# Design review: a nanobody against a monooxygenase

Monooxygenase target, possibly a single domain: MITIVAKNSIKQGKTEEFKLLAEKLINESRKESGCISYNLYEDSNNCNILTFIEEWENSEAINLHNNSEHFTSIVPKFGDLKQGQSEVNLYKRV

Starting nanobody (VHH): QVQLVESGGGLVQAGGSLRLSCAASGFTGVGQLFAWYRQAPGKQRELVAAINIYGITIYADFVKGRFTISRGNAKNTVYLQMNSLSVEDTAVYYCATLGIDEDGSRGFYWGQGTQVTVSS

Folding the sequences together gives this model.
């Protein structure tokens, strides 16, 4: 089981657009057989920081996700909405 | 270290064509998704086109069939063919990819950009 934490800083005034795109990405990602969970969170102290926390069965499931139609059609559109580069880290439960 | 190097920018007259190239290196795995973005003076960066390893593409609405994104024979090379250019296409064009770096981390990586200038 692999946990992905993908932290995104969003351009001022773009958070609602990001959330709408993210909703479709989340709904389609949860249908993938290797997806354990897929959620978006807002930082309690900064509403312009939106973080995906995802759980996947294995690295093969992540590879299939990264090449899925919903990932390919939606994730590039986040590039227009983000301030800077996302911070993405992978974790194992201990 | 993941690196992306854009080339093929330059000065072109309106109605003309340019072909941009992006070469990516430093992956421990296969580059998954490539995209072209652009940023005009005083504007925010915007998506132009994206392509995955299966050849699935998307284009921004302003492209209107004028641009074509493609992958080269080497999986870490991507092209943007730009036809029927107008002054509104003047911008720095950036290549970006989602890949797994040498540390095994998933990330979205950017090149330094190549200038495209369209004169009337």
């Amino acid at each position: 089981m692999i946990t992905i934490v993908a932290k995104n800083s969003i351009k001022q005034g773009k958070t609602e657009e990001f959330k709408l795109l993210a909703e479709k990405l989340i709904n389609e990602s949860r249908k993938e057989s290797g997806c354990i969970s897929y959620n978006l969170y807002e930082d309690s102290n900064n509403c312009n920081i939106l973080t995906f926390i995802e759980e996947w069965e294995n690295s093969e499931a992540i590879n299939l996700h990264n090449n899925s139609e919903h990932f390919t059609s939606i994730v590039p559109k986040f590039g227009d909405l983000k301030q800077g580069q996302s911070e993405v880290n992978l974790y194992k439960r201990v | 270290q993941v690196q992306l190097v854009e080339s093929g920018g330059g000065l072109v007259q309106a109605g003309g064509s340019l072909r941009l190239s992006c070469a990516a290196s430093g992956f421990t795995g296969v580059g998954q998704l490539f995209a072209w973005y652009r940023q005009a003076p005083g504007k925010q960066r915007e998506l132009v086109a994206a392509i995955n390893i299966y050849g699935i593409t998307i284009y921004a609405d302003f492209v209107k069939g004028r641009f074509t994104i493609s992958r080269g024979n080497a999986k870490n090379t991507v092209y943007l063919q730009m036809n029927s250019l107008s002054v509104e296409d003047t911008a720095v064009y950036y290549c970006a990819t989602l890949g797994i770096d040498e540390d095994g981390s998933r990330g979205f990586y950017w090149g330094q950009g190549t200038q495209v200038t369209v004169s009337s």

The site centered on a largely helical stretch of the target, with polar N66 and N67 at one end and a more hydrophobic surface around F71, T72 and P76. The starting binder covered that surface with L33, Y37, L47, A50, I58 and L98, while its CDR2 loop met target N67. Binder R106 reached target I4, E54 and N66, and binder W110 rested against target Q85. Numbering is sequential along each chain.

All structures and binding outcomes here were predicted in silico, and none was measured. Every edit was made to the binder, and each candidate was built from and compared with the current lead, initially the starting design.

## The N67 edge and the helical face

The first candidate was Q32→K + N52→H + Y54→H + F108→H. N52 had hydrogen-bonded to target T72 and the N67 backbone, Y54 had leaned on target N67, and Q32 and F108 had grazed target N67 and Q85, respectively. It underperformed in silico, and no reliable binding pose emerged. Disrupting the hydrogen bonds of N52 may have contributed, though that edit was not tested alone.

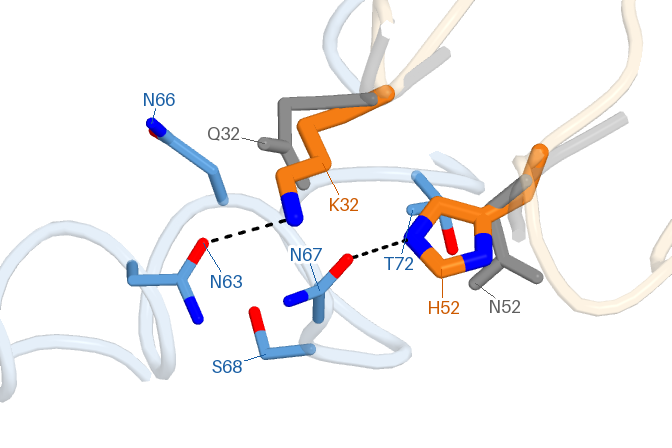
N52→H and Q32→K are shown near target N66, N67 and T72, with old side chains gray, new ones orange and target residues blue. These views use one predicted model apiece and draw its polar contacts as dashes; the discussion ignores those that don't recur across predictions.

Q32→I + R106→F replaced the glutamine that brushed target N67 and the arginine that touched target I4, formed a salt bridge with E54 and hydrogen-bonded to N66. The pair was predicted to be deleterious, and the binder could not be placed with confidence. Phenylalanine cannot reproduce arginine's polar side-chain contacts, which may have mattered in this background.

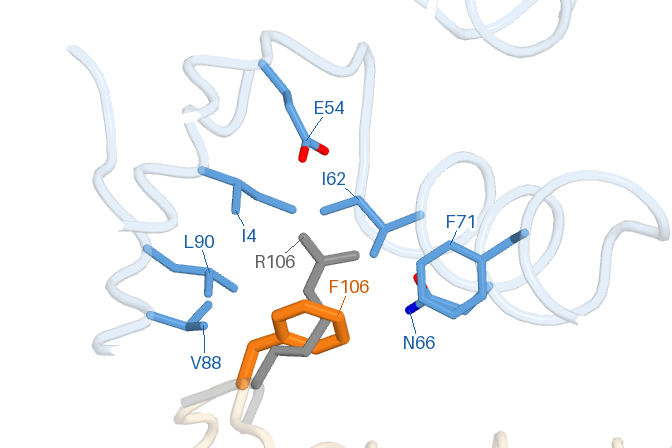
R106→F is shown with target I4, E54, N66 and V88.

In L33→Q + I58→L, the old leucine had contacted target F71, T72 and P76, and the isoleucine target S73 and P76. This candidate underperformed the current lead in silico. Its pose was uncertain, but a polar amide on a largely hydrophobic patch was a plausible liability.

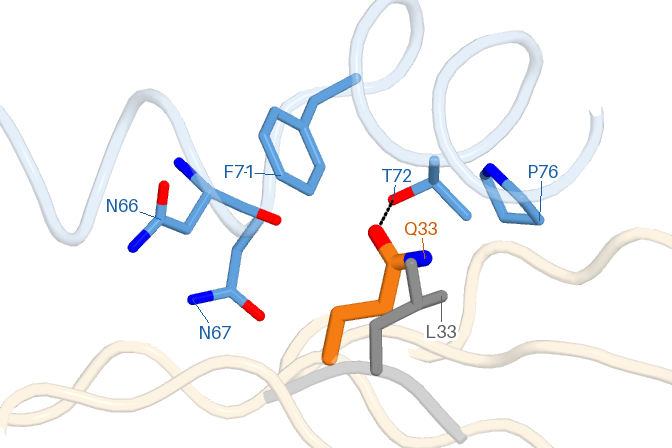
L33→Q is shown beside target F71, T72 and P76.

Next came Y54→L + I58→H + F108→W. Y54 had rested on target N67 and I58 on target S73 and P76, while F108 had only skimmed target Q85. The combination outperformed the starting design in silico and became the current lead. L54 kept target N67, H58 kept target S73, and W108 lay against target V75 and P76 with a backbone hydrogen bond to Q85. The larger ring's hydrophobic coverage may have outweighed the loss of binder L47's hydrogen bond to target D80 and of some packing by binder N52 and I53, although no edit was isolated.

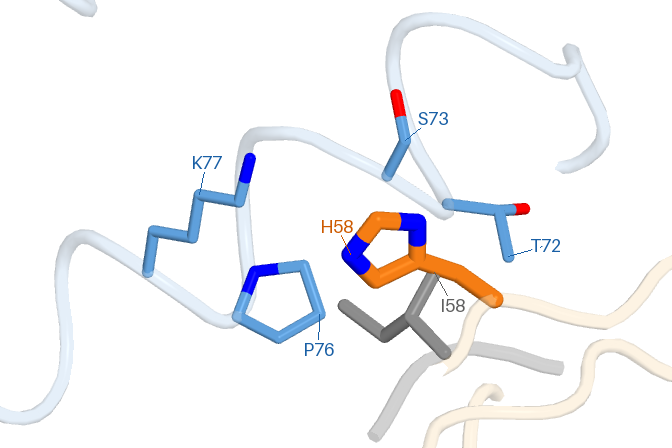
I58→H is shown with target T72, S73, P76 and K77.

## CDR3 and the surface around F71 and P76

I100→Q + R106→N changed an isoleucine with no persistent target contact and an arginine that now hydrogen-bonded to target N66 and touched V88. The prediction was strongly deleterious, with no dependable pose. Asparagine may have been too short to reach those partners.

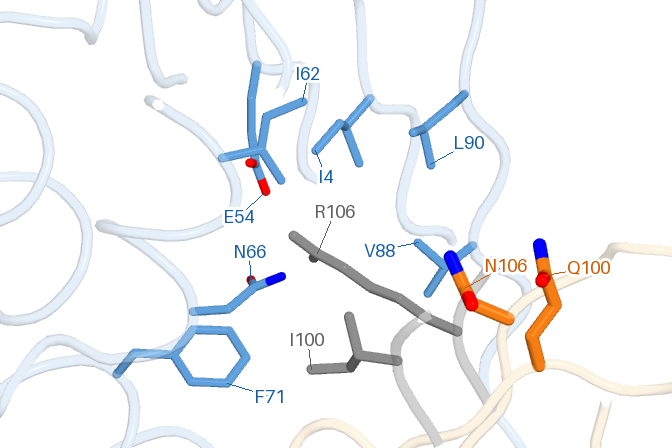
R106→N and I100→Q are shown with target E54, N66 and V88.

A50→Y enlarged a small side chain that sat directly against target P76. It underperformed by a wide margin in silico. No trustworthy pose remained, probably because a tyrosine ring could not fit where a methyl group had met the proline.

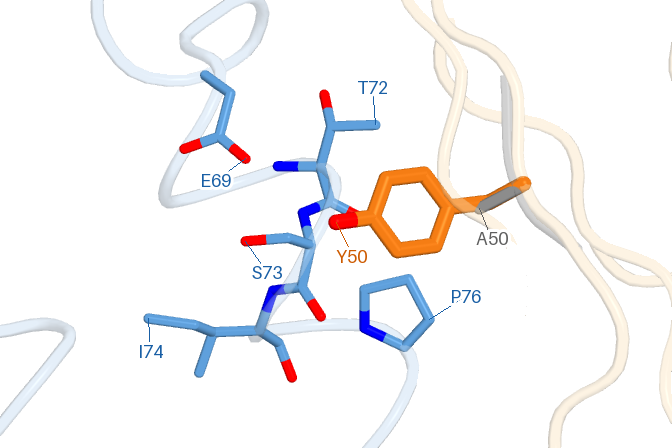
A50→Y is laid onto the earlier design's pose, near target T72, S73 and P76.

L98→W altered a CDR3 residue in contact with target F71. The edit was predicted to be neutral and was not kept. W98 made no lasting contact, suggesting that the leucine's contribution was modest.

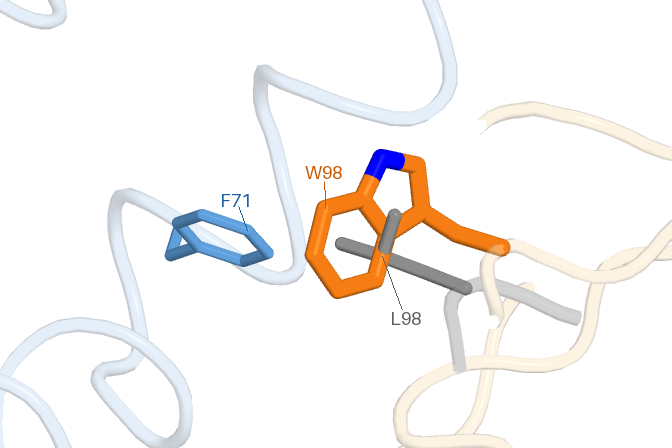
L98→W is shown with target F71.

L33→F + I100→V put an aromatic ring in place of the leucine on target F71, T72 and P76, and shortened an isoleucine that had no steady partner. The candidate greatly underperformed in silico and could not be docked reliably. Crowding at position 33 seemed the likelier cause, given its place in the interface.

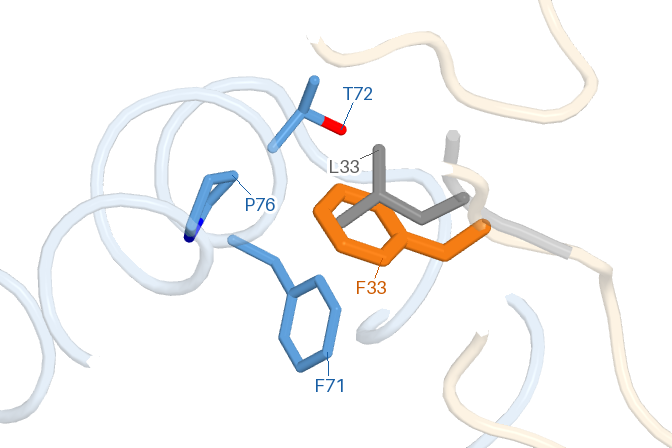
L33→F is shown against target F71, T72 and P76.

L33→W + R106→Q + Y109→W replaced that same leucine, the arginine at target N66 and V88, and a tyrosine grazing target Q85. Together they were predicted to be severely deleterious. Without a credible pose the cause stayed open, though excess bulk at 33 and lost contacts at 106 were both plausible.

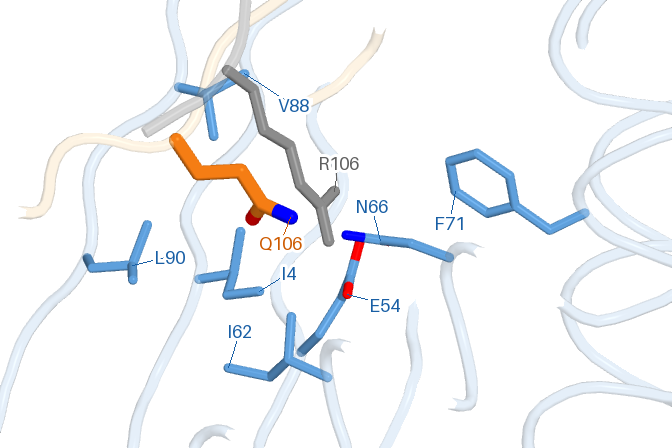
R106→Q is shown near target E54, N66 and V88.

In I56→S + W108→R, the isoleucine had touched target E69, and the tryptophan had covered target V75 and P76 while making its backbone bond to Q85. This pair underperformed heavily in silico, leaving the pose unresolved. Both edits traded hydrophobic side chains for polar ones, which probably removed useful packing.

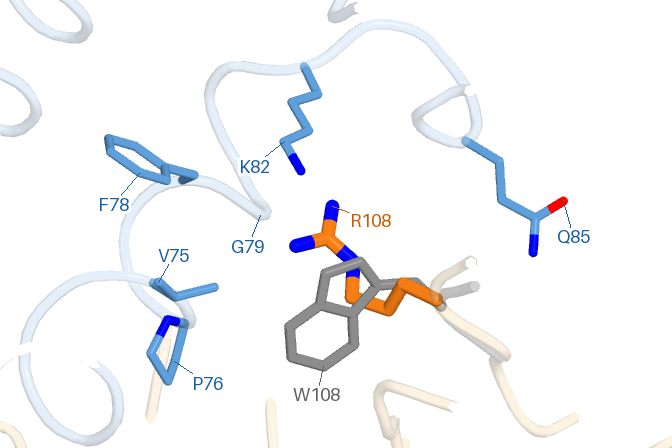
W108→R is shown with target V75, P76, G79 and Q85.

L33→I exchanged the leucine on target F71, T72 and P76 for its isomer. Predicted to be beneficial, it was carried into the current lead. I33 retained target F71 and P76. Binder Q32 gained contact with target N66 and a hydrogen bond to N67, and binder N52 regained packing against target T72. Branching closer to the backbone may have let these neighbors settle in, without adding bulk or polarity.

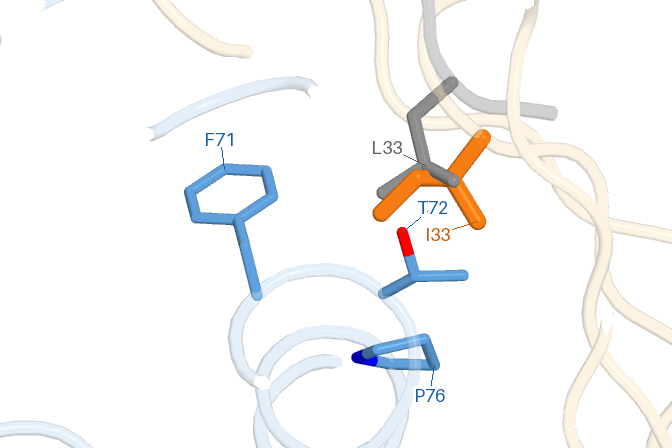
L33→I is shown beside target F71, T72 and P76.

## The loops facing N66, N67 and V88

I53→N + I56→V + E102→L involved a residue lightly touching target N67, one resting on target E69, and one with no stable contact. The candidate underperformed in silico. Each new residue behaved much like its predecessor, while binder Y109 gained contact with target Q85 and binder Q32 lost its hydrogen bond to target N67. That loss may have mattered, but the contacts offered no firm explanation.

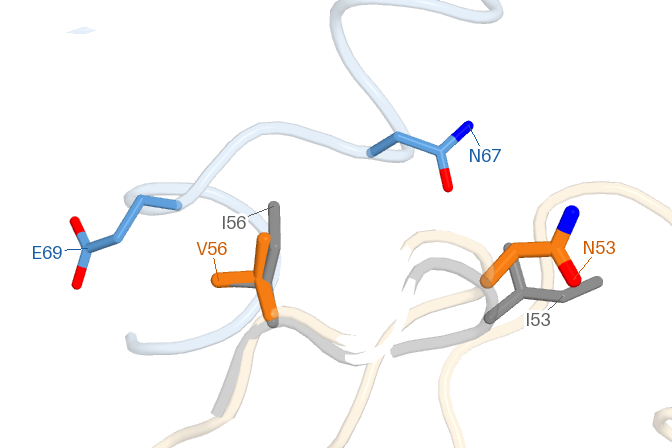
I56→V and I53→N are shown with target N67 and E69.

G29→F + N52→S + I56→V + R106→F spanned all three CDRs. G29 had lacked a steady partner, N52 had hydrogen-bonded to target T72 and the N67 backbone, I56 had touched target E69, and R106 by then held only target V88. The set outperformed the current lead in silico and replaced it.

Binder S52 hydrogen-bonded to target N67, which also gained packing from binder V56 and a backbone hydrogen bond with binder L54, while losing its bond to binder Q32. Binder H58 picked up target T72. F106 lay on target V88 and paired backbone to backbone with target S86, whereas F29 found no lasting contact. A closer CDR2 fit and a hydrophobic ring on V88 could each have helped.

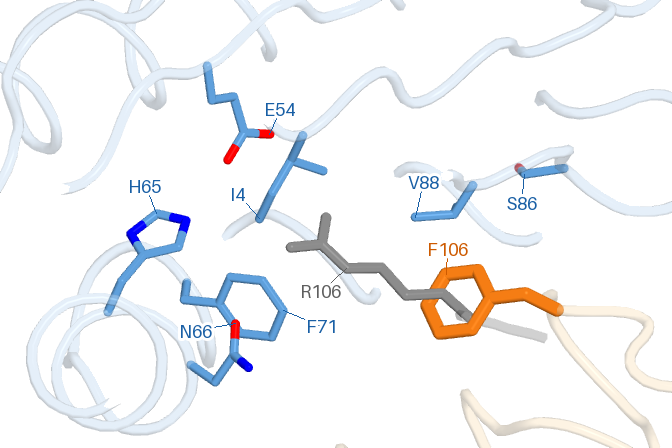
R106→F is shown with target N66, F71, S86 and V88.

Q32→I + I53→N changed two residues in only faint contact with target N66 and N67, respectively. The pair was predicted to be beneficial and joined the current lead. I32 nestled against target N66 and F71, plausibly extending the hydrophobic contact, and N53 made a backbone hydrogen bond to target N67. Both edits had appeared in underperforming candidates, so their value may have depended on the remodeled loops, or been masked earlier by companion edits.

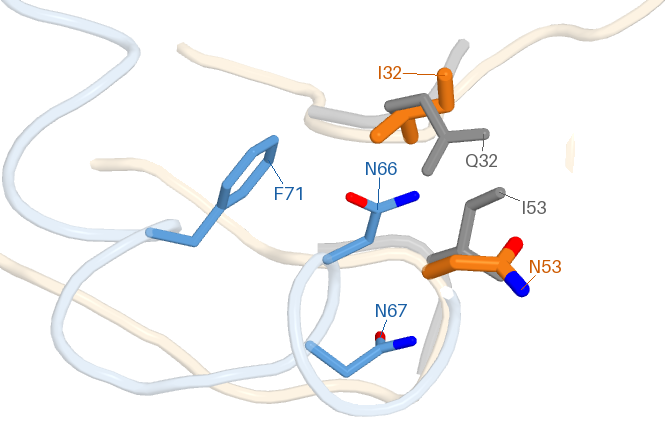
Q32→I and I53→N are shown with target N66, N67 and F71.

## CDR3 along Q85 and V88

I100→W placed a large ring at a position with no consistent target contact. The result was neutral in silico, and the current lead stood. W100 reached target V88 and binder S105 met target Q85, but these apparently peripheral contacts brought no clear predicted gain.

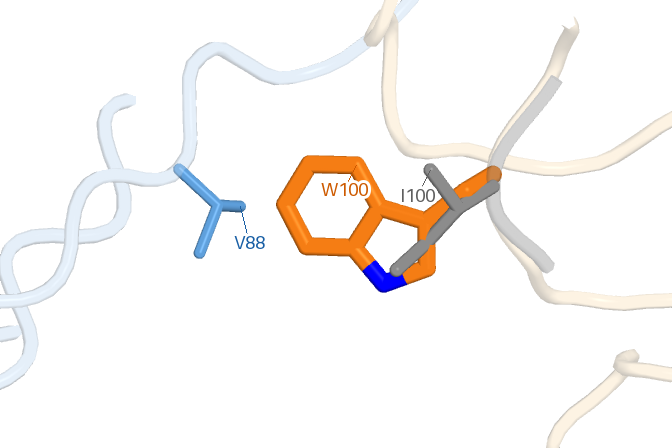
I100→W is shown with target V88.

G107→A added a methyl group to a glycine that just brushed target Q85. It was predicted to be strongly deleterious. A107 still grazed that residue, while binder W110 lost contact with target G79. So small a change in contacts hardly explained the drop; the loop may have needed a backbone conformation that favors glycine.

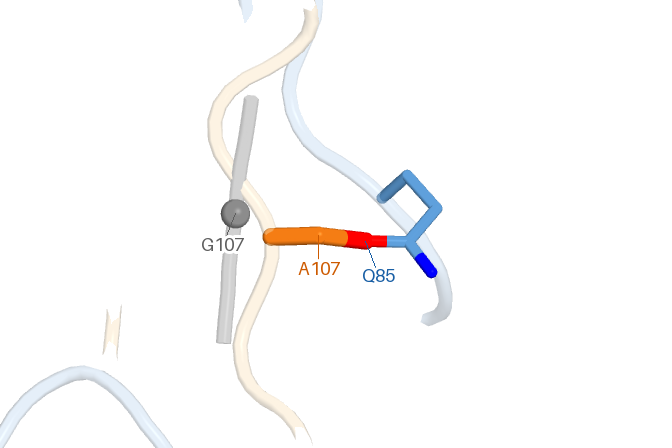
G107→A is shown beside target Q85.

F34→M + G99→A + I100→W edited three residues without regular target partners. The candidate ran level with the current lead in silico and was set aside. W100 again touched target V88, M34 and A99 made no steady contact, and binder N53 lost its backbone bond to target N67. The changes were either minor or offset one another.

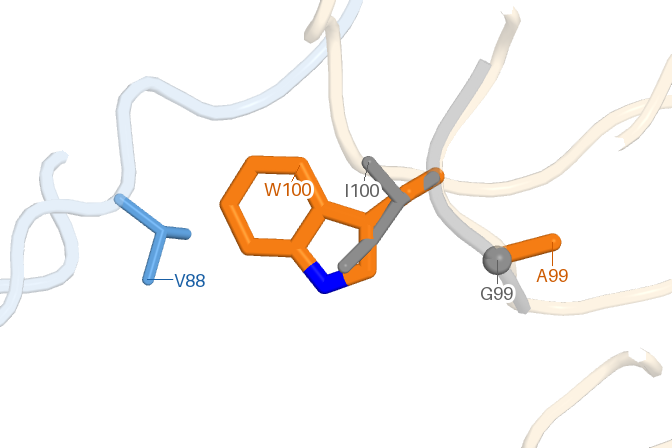
I100→W and G99→A are shown with target V88.

T57→I + Y109→L replaced a threonine skimming target T72 and a tyrosine lying against target Q85. The pair underperformed sharply in silico. Neither new residue held a contact, and binder A50, W108 and W110 lost their packing against target P76, V75 and G79, respectively. The spread of losses suggested a shift in the binder's seating, which either edit could have caused.

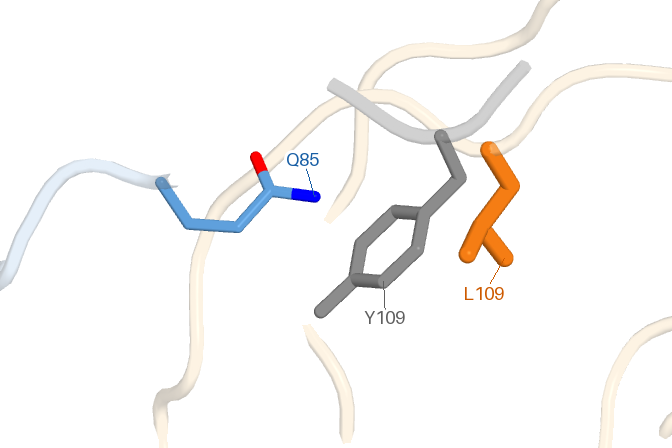
Y109→L is shown with target Q85.

## The whole interface

The best design was the lead established by Q32→I + I53→N. It carried G29→F + Q32→I + L33→I + N52→S + I53→N + Y54→L + I56→V + I58→H + R106→F + F108→W, far outperformed the start in silico, and had a confidently predicted interface.

Final nanobody: QVQLVESGGGLVQAGGSLRLSCAASGFTFVGIIFAWYRQAPGKQRELVAAISNLGVTHYADFVKGRFTISRGNAKNTVYLQMNSLSVEDTAVYYCATLGIDEDGSFGWYWGQGTQVTVSS

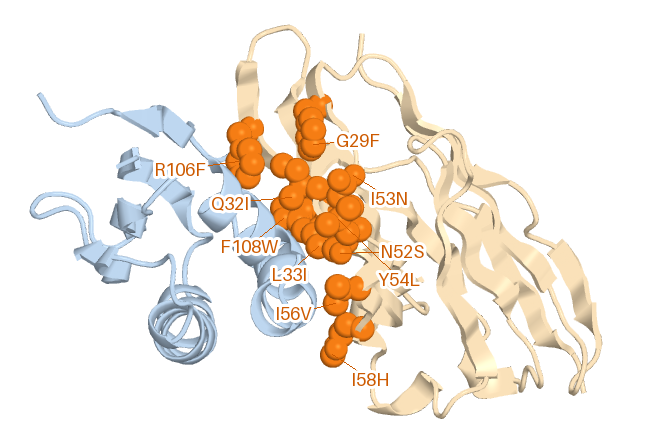
The final complex is shown with the target pale blue, the binder pale orange and side chains that differ from the start as orange spheres.

The predictions favored closely fitted hydrophobic side chains over target F71, V75 and P76: isoleucine at binder positions 32 and 33, a small alanine at 50 and tryptophan at 108. Binder framework residues supported them, with Y37 and L47 at target P76, W110 at target G79, and R45 in a salt bridge with target D80. Target N67 was best served by hydrogen bonds from binder S52 and backbone hydrogen bonds involving positions 53 and 54. Along target Q85 to V88, the favored CDR3 had aromatic residues at 106, 108 and 109 and glycine at 107.

Single edits gave the firmest support for I33, A50 and G107, arguing against bulk at 50 and even a methyl group at 107. Less directly, the predictions disfavored polar or aromatic residues at 33, amide side chains at 106, arginine at 108 and leucine at 109. Tryptophan at 98 or 100 offered no predicted advantage.